# Editing a nanobody against a PEP-utilising enzyme mobile domain

The target is a PEP-utilising enzyme mobile domain-containing protein from Bacteria candidate phyla.

Target sequence: MQQIKGFAGSQGSVTDIARVLLDINEIGKFEAGNILVTVSTSPQWTPIMRLASAIVTDIGGSLSHAAIVSREFGIPAVVGTKKATKTIKDGQKITVDGSKGIVYLS

Starting nanobody, numbered sequentially rather than by an antibody scheme: EVQLVESGGGLVQPGGSLRLSCAASGFTSGDNYDAWFRQAPGKEREGVSGIDSEIGFIYYADSVKGRFTISSDNAKNTVYLQMNSLRPEDTAVYYCARIASVGVTGGRPRYGLYWGKGTLVTVSS

Computed backbone of the complex, before any changes:
């Protein structure tokens, strides 16, 4: 099973469809419950994060916007993966283990 | 029950202006993010602008910055897109979208994404 390591941003584990969004204007392909995979998040991303079941980012640590907001929303997050957006394919089913800081690819 | 209705589309010459409106009804929460998207023939739908008036956030796509302005009138539950200096490449069906609370599960708000049916904007000589 292929995996991507990062930092534990927010505890929990979820398996669902990943949507890789590099720009906020790509929200049209996102459905409620999808896993958001992006480079980083900022306040402009908060609306999409409300729809997400989990968050995965390339950059950031435990005090990043992605980690802090994910903890507030009670959803799992793995941050600082460096390469999630280039490794995970849009539409791929993945498991985000925010407690271990690991993303498992199917 | 919940509904987003766009209006204000039409035919306009290059360099002209149009103002789009998105009237929302049936939503029970004031915690909304509203956005405009567009889809040209044969193209994927793309984001144009968004507004979250509660946190004071506004977003514009690079292709429309300086020409388009998003605003909201919370009393009328309506979001506007003022489109100035229109170009033929702005020709598209414009859709209003809203992210809004749909309920609470386990003490936390759940959110949904809603779309209007679109309004056609044609920019042509």
């Amino acid at each position: 099973m292929q995996q991507i390591k990062g930092f534990a941003g927010s505890q929990g584990s979820v398996t669902d469809i990943a949507r890789v969004l590099l720009d906020i204007n790509e929200i049209g392909k996102f459905e409620a419950g999808n896993i958001l995979v992006t480079v980083s998040t900022s306040p402009q991303w908060t609306p999409i994060m409300r729809l997400a079941s989990a968050i995965v980012t390339d950059i950031g640590g435990s005090l990043s916007h992605a980690a802090i907001v994910s903890r507030e929303f009670g959803i799992p997050a793995v941050v600082g993966t460096k390469k999630a957006t280039k490794t995970i394919k849009d539409g791929q089913k993945i498991t985000v283990d925010g407690s271990k800081g690991i993303v498992y690819l199917s | 029950e919940v509904q987003l209705v766009e209006s204000g589309g039409g035919l306009v010459q290059p360099g002209g202006s149009l103002r789009l409106s998105c009237a929302a009804s049936g939503f029970t929460s004031g915690d909304n993010y509203d956005a405009w998207f567009r889809q040209a023939p044969g193209k994927e739908r793309e984001g144009v602008s968004g507004i979250d008036s509660e946190i004071g956030f506004i977003y514009y796509a690079d292709s429309v910055k300086g020409r388009f302005t998003i605003s909201s009138d919370n009393a009328k539950n309506t979001v506007y897109l003022q489109m100035n200096s229109l170009r033929p490449e702005d020709t598209a069906v414009y859709y209003c979208a809203r992210i809004a609370s749909v309920g609470v599960t386990g003490g936390r708000p759940r959110y949904g994404l809603y779309w209007g049916k679109g309004t056609l904007v044609t920019v042509s000589s």

All structures and outcomes here are computed rather than measured, with each design judged at its predicted interface.

Mutant 1. The edit Y111W, in the binder's CDR3, is predicted to be harmless but brings no gain. Tyr111 rests against the target's Arg50 and hydrogen-bonds to it, whereas tryptophan keeps the packing without the bond. Aromatic rings pair well with arginine's flat, charged end, so the larger ring may make up for what is lost. The starting design remains the current lead.

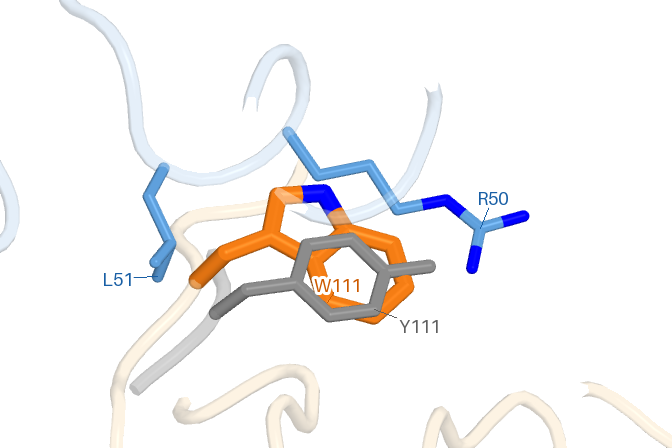
Y111W beside the target's Arg50 and Leu51, with the old side chain in gray, the new one in orange and target residues in blue. Only one of the repeated predictions is pictured each time, with dashes for its possible hydrogen bonds; the text counts only contacts that most of the models share.

Mutant 2. Combining I99M with Y111Q gives a predicted loss. In the current lead, Ile99 lies against the target's Pro47 and Leu51, a nonpolar patch on a helix, and Tyr111 meets the target's Arg50. The mutant cannot be placed reliably on the target, so its contacts are unknown. Trading a branched side chain and a ring for flexible chains may loosen the fit, but either edit could be responsible.

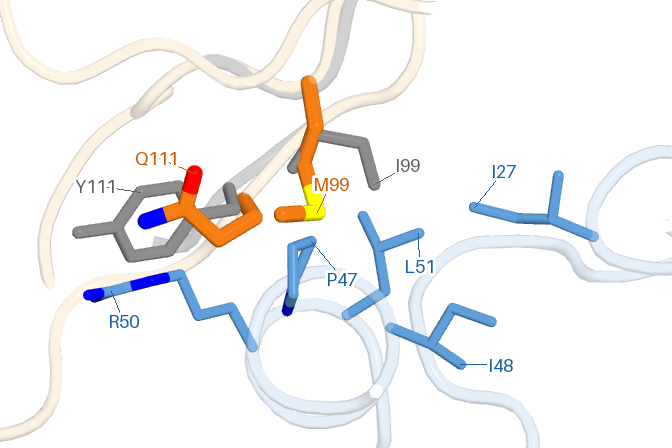
I99M and Y111Q, overlaid on the current lead's pose, with the target's Ile27, Pro47, Ile48, Arg50 and Leu51.

Mutant 3. With Y33F, F57W, Y59D and R108L, the design underperforms in silico. The edits touch all three binding loops: Tyr33 in CDR1 meets the target's Pro47, Phe57 and Tyr59 in CDR2 cover its Gln44, Ile24 and Asn25, and Arg108 in CDR3 reaches its Phe73 and the backbone of its Glu72. No dependable binding arrangement emerges for the mutant. A charged aspartate beside the target's nonpolar Ile24 is one possible cause among several.

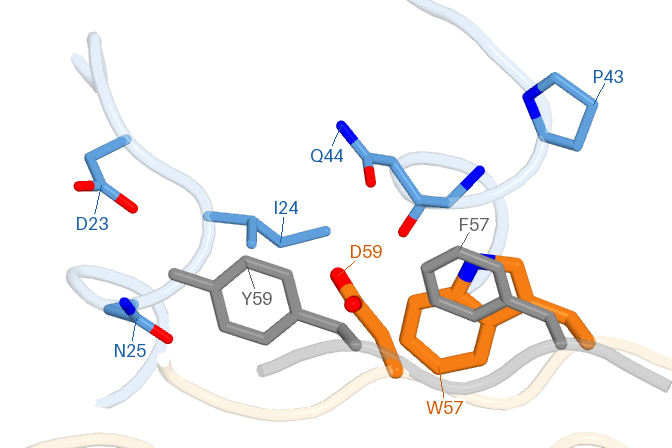
Y59D and F57W near the target's Asp23, Ile24, Asn25, Pro43 and Gln44.

Mutant 4. The set D31R, Y33S, I99P and L113E is predicted to be harmful. In the current lead, Asp31 forms a salt bridge with the target's Arg50, while Tyr33, Ile99 and Leu113 cover the target's Pro47 and Leu51. The mutant's placement is uncertain, but chemistry suggests several problems: arginine would face a like charge, serine is too small to replace a ring, proline constrains the backbone, and glutamate brings charge to a nonpolar surface. The starting design stays in place.

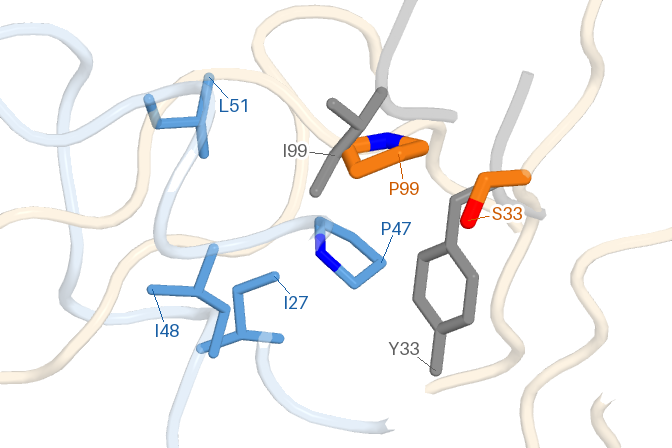
I99P and Y33S, overlaid on the current lead's pose, with the target's Ile27, Pro47, Ile48 and Leu51.

Mutant 5. With S53T, F57Y, V104T and Y111W, the modelled interface improves. Tyr57 sits against the target's Gln44 as phenylalanine did, and Trp111 again lies on the target's Arg50 without a hydrogen bond. Binder positions 53 and 104 make no consistent contact before or after. These contacts do not explain the gain, and Y111W alone was neutral, so the credit stays with the group. All four edits are carried forward in the current lead.

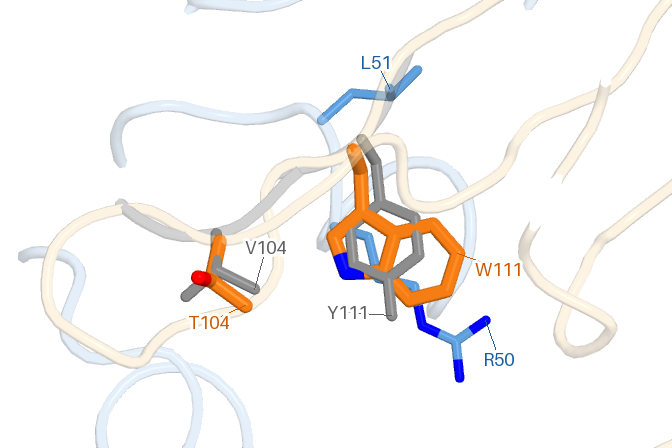
Y111W and V104T, shown with the target's Arg50 and Leu51.

Mutant 6. The pair D52Y and R108G yields a large predicted gain. Asp52 only grazes the target's Pro47, but Tyr52 settles against both that proline and the target's Gln44. Glycine gives up the hydrogen bond that Arg108 makes, in the current lead, to the backbone of the target's Phe73. Packing also spreads, as the binder's Tyr33, Ile55 and Ile99 pick up the target's Ile27, Gln44 and Ile48, respectively. Aromatic rings stack well on proline, making Tyr52 a plausible source of the gain, although the edits are not tested separately. This mutant becomes the current lead.

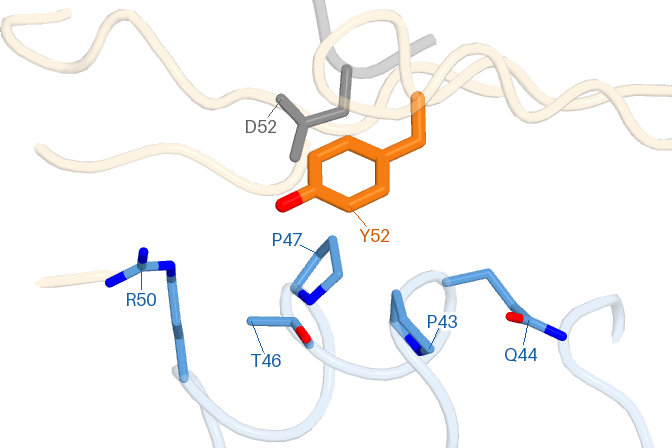
D52Y with the target's Pro43, Gln44, Thr46, Pro47 and Arg50.

Mutant 7. Together, I99R and L113I are predicted to be very harmful. Ile99 nestles among the target's Pro47, Ile48 and Leu51, while Leu113 only skims the nearby target surface. The mutant has no trustworthy position on the target. Arginine at binder position 99 would put a long, charged side chain into a nonpolar patch near the target's Arg50, a likely penalty, though the change of branching at 113 may also matter.

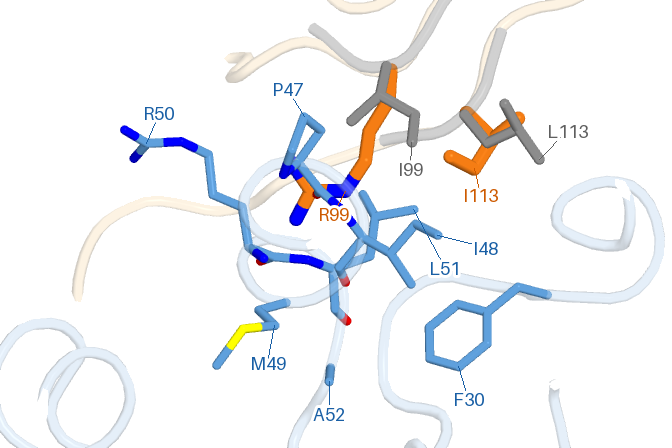
I99R and L113I, overlaid on the current lead's pose, with target residues including Phe30, Pro47, Ile48, Arg50 and Leu51.

Mutant 8. After Y33L, Y52R, I55V and Y59R, the modelled interface deteriorates sharply. Leu33 keeps the target's Pro47 but loses its Ile27. Arg52 also keeps that proline and bonds to the backbone of the target's Pro43, but leaves its Gln44. The shorter Val55 no longer holds the target's Pro43 and Gln44. Arg59 forms a salt bridge with the target's Asp23, at the cost of packing on its Ile24 and a hydrogen bond to its Asn25. The new polar links apparently cannot repay so much lost packing, perhaps because exposed polar groups are already well served by water.

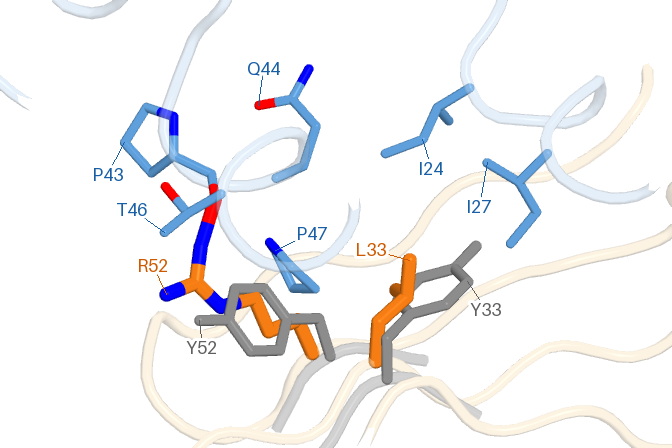
Y52R and Y33L with the target's Ile24, Ile27, Pro43, Gln44, Thr46 and Pro47.

Mutant 9. The single edit Y59M outperforms the current lead in silico. Tyr59 lies against the target's Ile24 and Asn25 and hydrogen-bonds to the latter, while methionine retains only the packing with Asn25. The gain belongs to this edit, yet the contacts do not account for it. One possibility is that a slimmer, flexible side chain lets its neighbours settle more comfortably. Met59 is kept in the current lead.

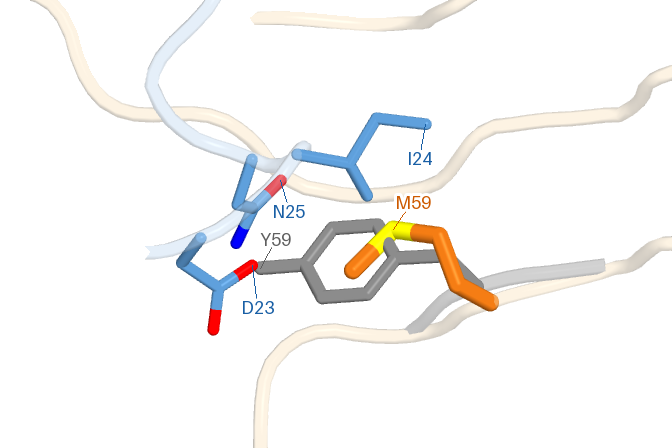
Y59M beside the target's Asp23, Ile24 and Asn25.

Mutant 10. Introducing Y52M and L113W produces a large predicted loss. Tyr52 had covered the target's Gln44 and Pro47, and Leu113 had brushed its Ile27, Phe30 and Leu51. How the mutant would sit is unresolved. Methionine lacks tyrosine's flat face, and tryptophan may be too bulky, since a light contact does not guarantee spare room. Neither edit is retained.

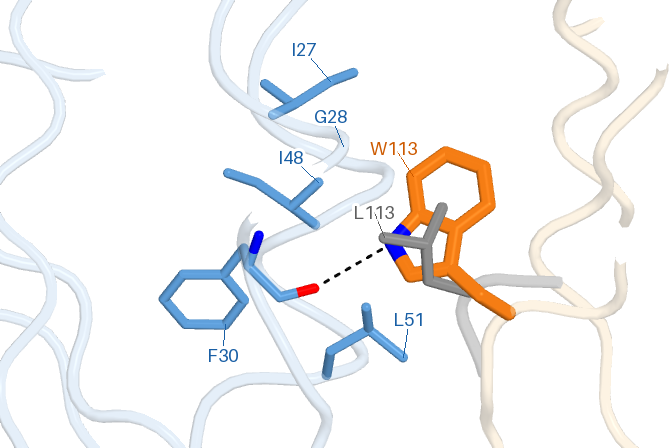
L113W with the target's Ile27, Gly28, Phe30, Ile48 and Leu51.

Mutant 11. The design carrying Y33F, Y57K, I99V and L113A underperforms by a wide margin in silico. In the current lead, Tyr33 spans the target's Ile24, Ile27 and Pro47, Tyr57 links its Ile24 and Gln44, and Ile99 covers its Pro47, Ile48 and Leu51. No reliable complex is predicted for the mutant. Three edits trim side chains and the fourth swaps a ring for a charge, so the losses may add up, but their shares cannot be separated.

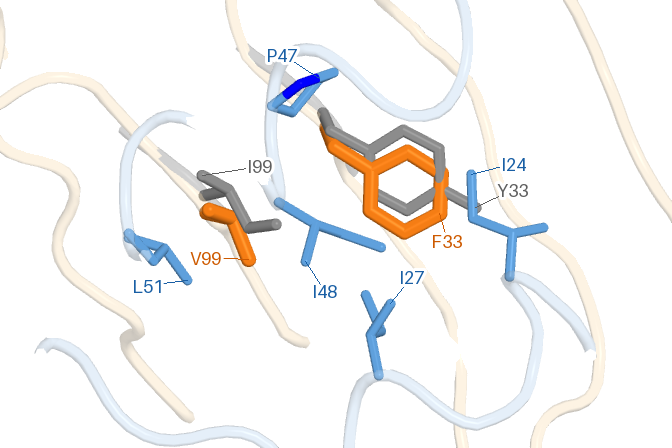
I99V and Y33F, overlaid on the current lead's pose, with the target's Ile24, Ile27, Pro47, Ile48 and Leu51.

Mutant 12. The edits D31N and Y33N are predicted to be strongly harmful. Neutral Asn31 loses the salt bridge to the target's Arg50, and the small Asn33 reaches the target's Pro47 but no longer its Ile24 or Ile27. The binder's Tyr57, Met59 and Ile99 also let go of the target's Ile24, Asn25 and Ile48, respectively. Although the binder's Glu54 now pairs with that arginine and Leu113 closes onto the target's Leu51, this evidently falls short. The spread of changes suggests that the whole binder sits differently.

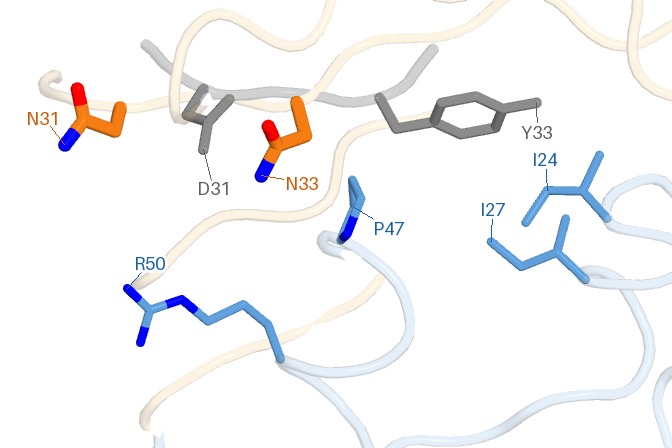
Y33N and D31N with the target's Ile24, Ile27, Pro47 and Arg50.

Mutant 13. With Y33W alone, the modelled interface deteriorates greatly. Tryptophan still meets the target's Ile27 and Pro47, but both it and the binder's Tyr57 lack the contact with the target's Ile24 seen in the current lead. Being aromatic is therefore not enough at this position. The larger ring may disturb the way Tyr33 and Tyr57 close around that isoleucine, and the current lead keeps its tyrosine.

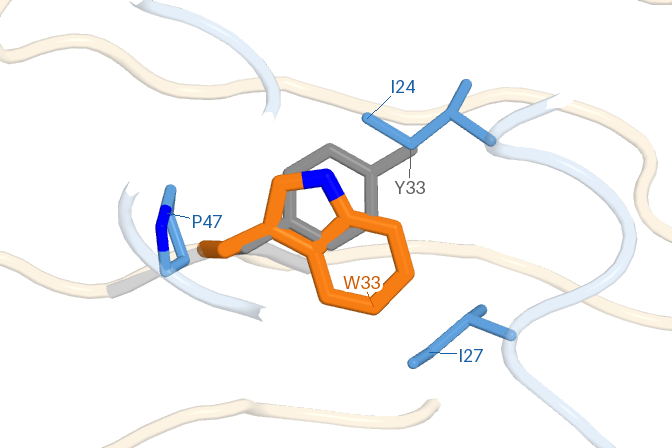
Y33W beside the target's Ile24, Ile27 and Pro47.

Mutant 14. W111D results in a predicted loss. Aspartate replaces tryptophan's packing against the target's Arg50 with a salt bridge, but the binder's Asp31 loses its own bridge to that arginine. The edit thus seems to relocate a charge pair while sacrificing an aromatic contact. New packing of Ile99 on the target's Ile27, and of Leu113 on its Gly28, does not close the gap.

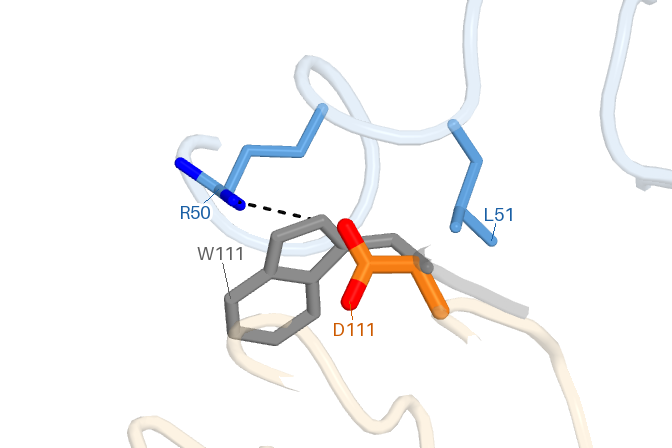
W111D beside the target's Arg50 and Leu51.

Mutant 15. The combination of E54A, Y57F, M59Y and S101V underperforms in silico. Phe57 keeps tyrosine's contacts with the target's Ile24 and Gln44, and binder positions 54 and 101 have no lasting contact in either design. Where Met59 meets only the target's Asn25, Tyr59 adds packing on its Ile24 and hydrogen bonds to its Asp23 and Asn25. The contacts alone would not suggest a loss. Undoing the helpful edit of mutant 9 probably contributes, though the other edits may too.

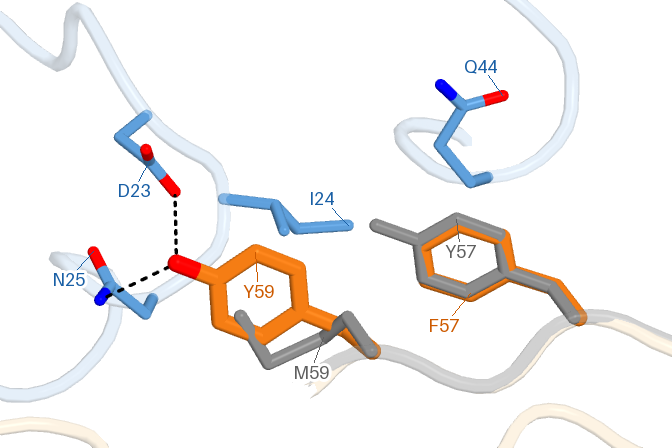
M59Y and Y57F with the target's Asp23, Ile24, Asn25 and Gln44.

Mutant 16. Y52L with I55L brings a large predicted loss. Leu52 keeps the target's Pro47 and Leu55 keeps its Pro43, but both lose its Gln44. The binder's Tyr57 and Met59 also slip off the target's Ile24 and Asn25, while Ile99 gains the target's Ile27. Since both new side chains are hydrophobic, shape appears to matter here as well as nonpolar character.

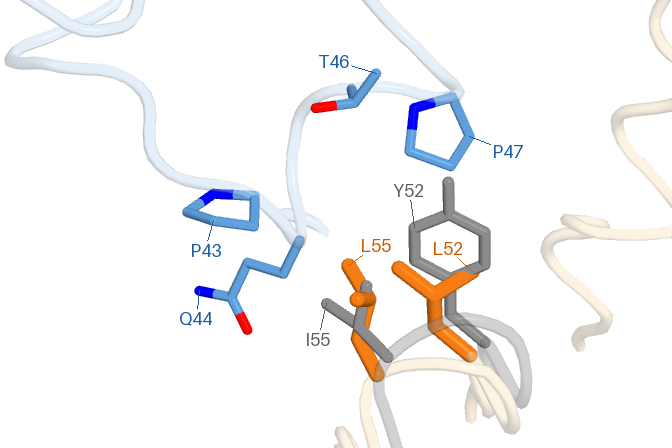
Y52L and I55L with the target's Pro43, Gln44, Thr46 and Pro47.

Mutant 17. The set Y57H, M59E, W111E and G112W is predicted to be very harmful. In the current lead, Tyr57 and Met59 cover the target's Ile24, Asn25 and Gln44, Trp111 lies on its Arg50, and Gly112 just reaches its Leu51. The mutant's binding position is too uncertain to read contacts from. Polar or charged replacements may weaken the packing, and tryptophan may not fit where glycine sat. The current lead is unchanged.

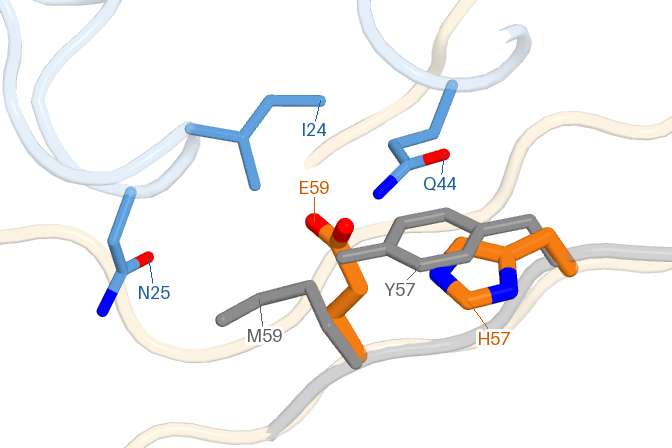
M59E and Y57H, overlaid on the current lead's pose, with the target's Ile24, Asn25 and Gln44.

The best design overall is mutant 9, which carries D52Y, S53T, F57Y, Y59M, V104T, R108G and Y111W. It far outperforms the starting nanobody in silico, and its interface is predicted with confidence.

Final sequence: EVQLVESGGGLVQPGGSLRLSCAASGFTSGDNYDAWFRQAPGKEREGVSGIYTEIGYIMYADSVKGRFTISSDNAKNTVYLQMNSLRPEDTAVYYCARIASVGTTGGGPRWGLYWGKGTLVTVSS

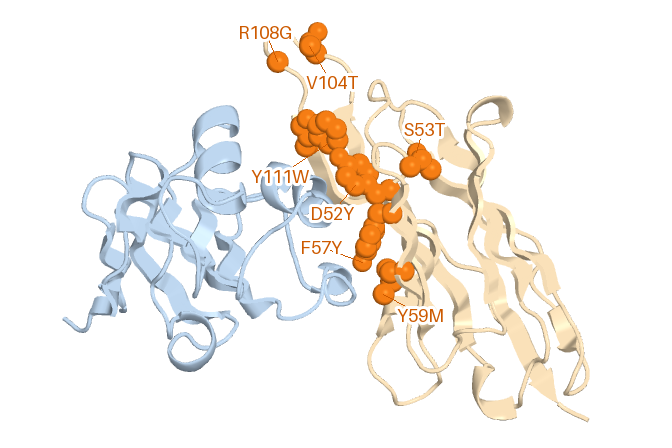
The whole final complex, with the target in pale blue, the binder in pale orange and side chains that differ from the start as orange spheres.

For this target, the predictions favor closely fitted aromatic and nonpolar side chains over two neighbouring stretches of its surface, Ile24 to Gly28 and Pro43 to Leu51. The binder's Tyr33 and Tyr57 span both. On the second stretch, Tyr52 covers the target's Gln44 and Pro47, Ile55 meets its Pro43 and Gln44, and the branched Ile99 fits against its Pro47, Ile48 and Leu51. On the first, the framework's Phe37 and Trp115 cover the target's Ile27 and Gly28, while the binder's Gly47 backbone and Met59 meet the target's Asn25. At the target's Arg50, the favored arrangement is an acidic side chain at binder position 31 and an aromatic one, tyrosine or tryptophan, at 111.

The firmest guidance comes from single edits, where the predictions prefer tyrosine to tryptophan at binder position 33, methionine to tyrosine at 59, and tryptophan to aspartate at 111. Grouped edits suggest, less certainly, avoiding small side chains at 33, loss of the ring at 52 or 57, and charge at 99. They also give little support to trading well-fitted packing for an extra hydrogen bond or salt bridge.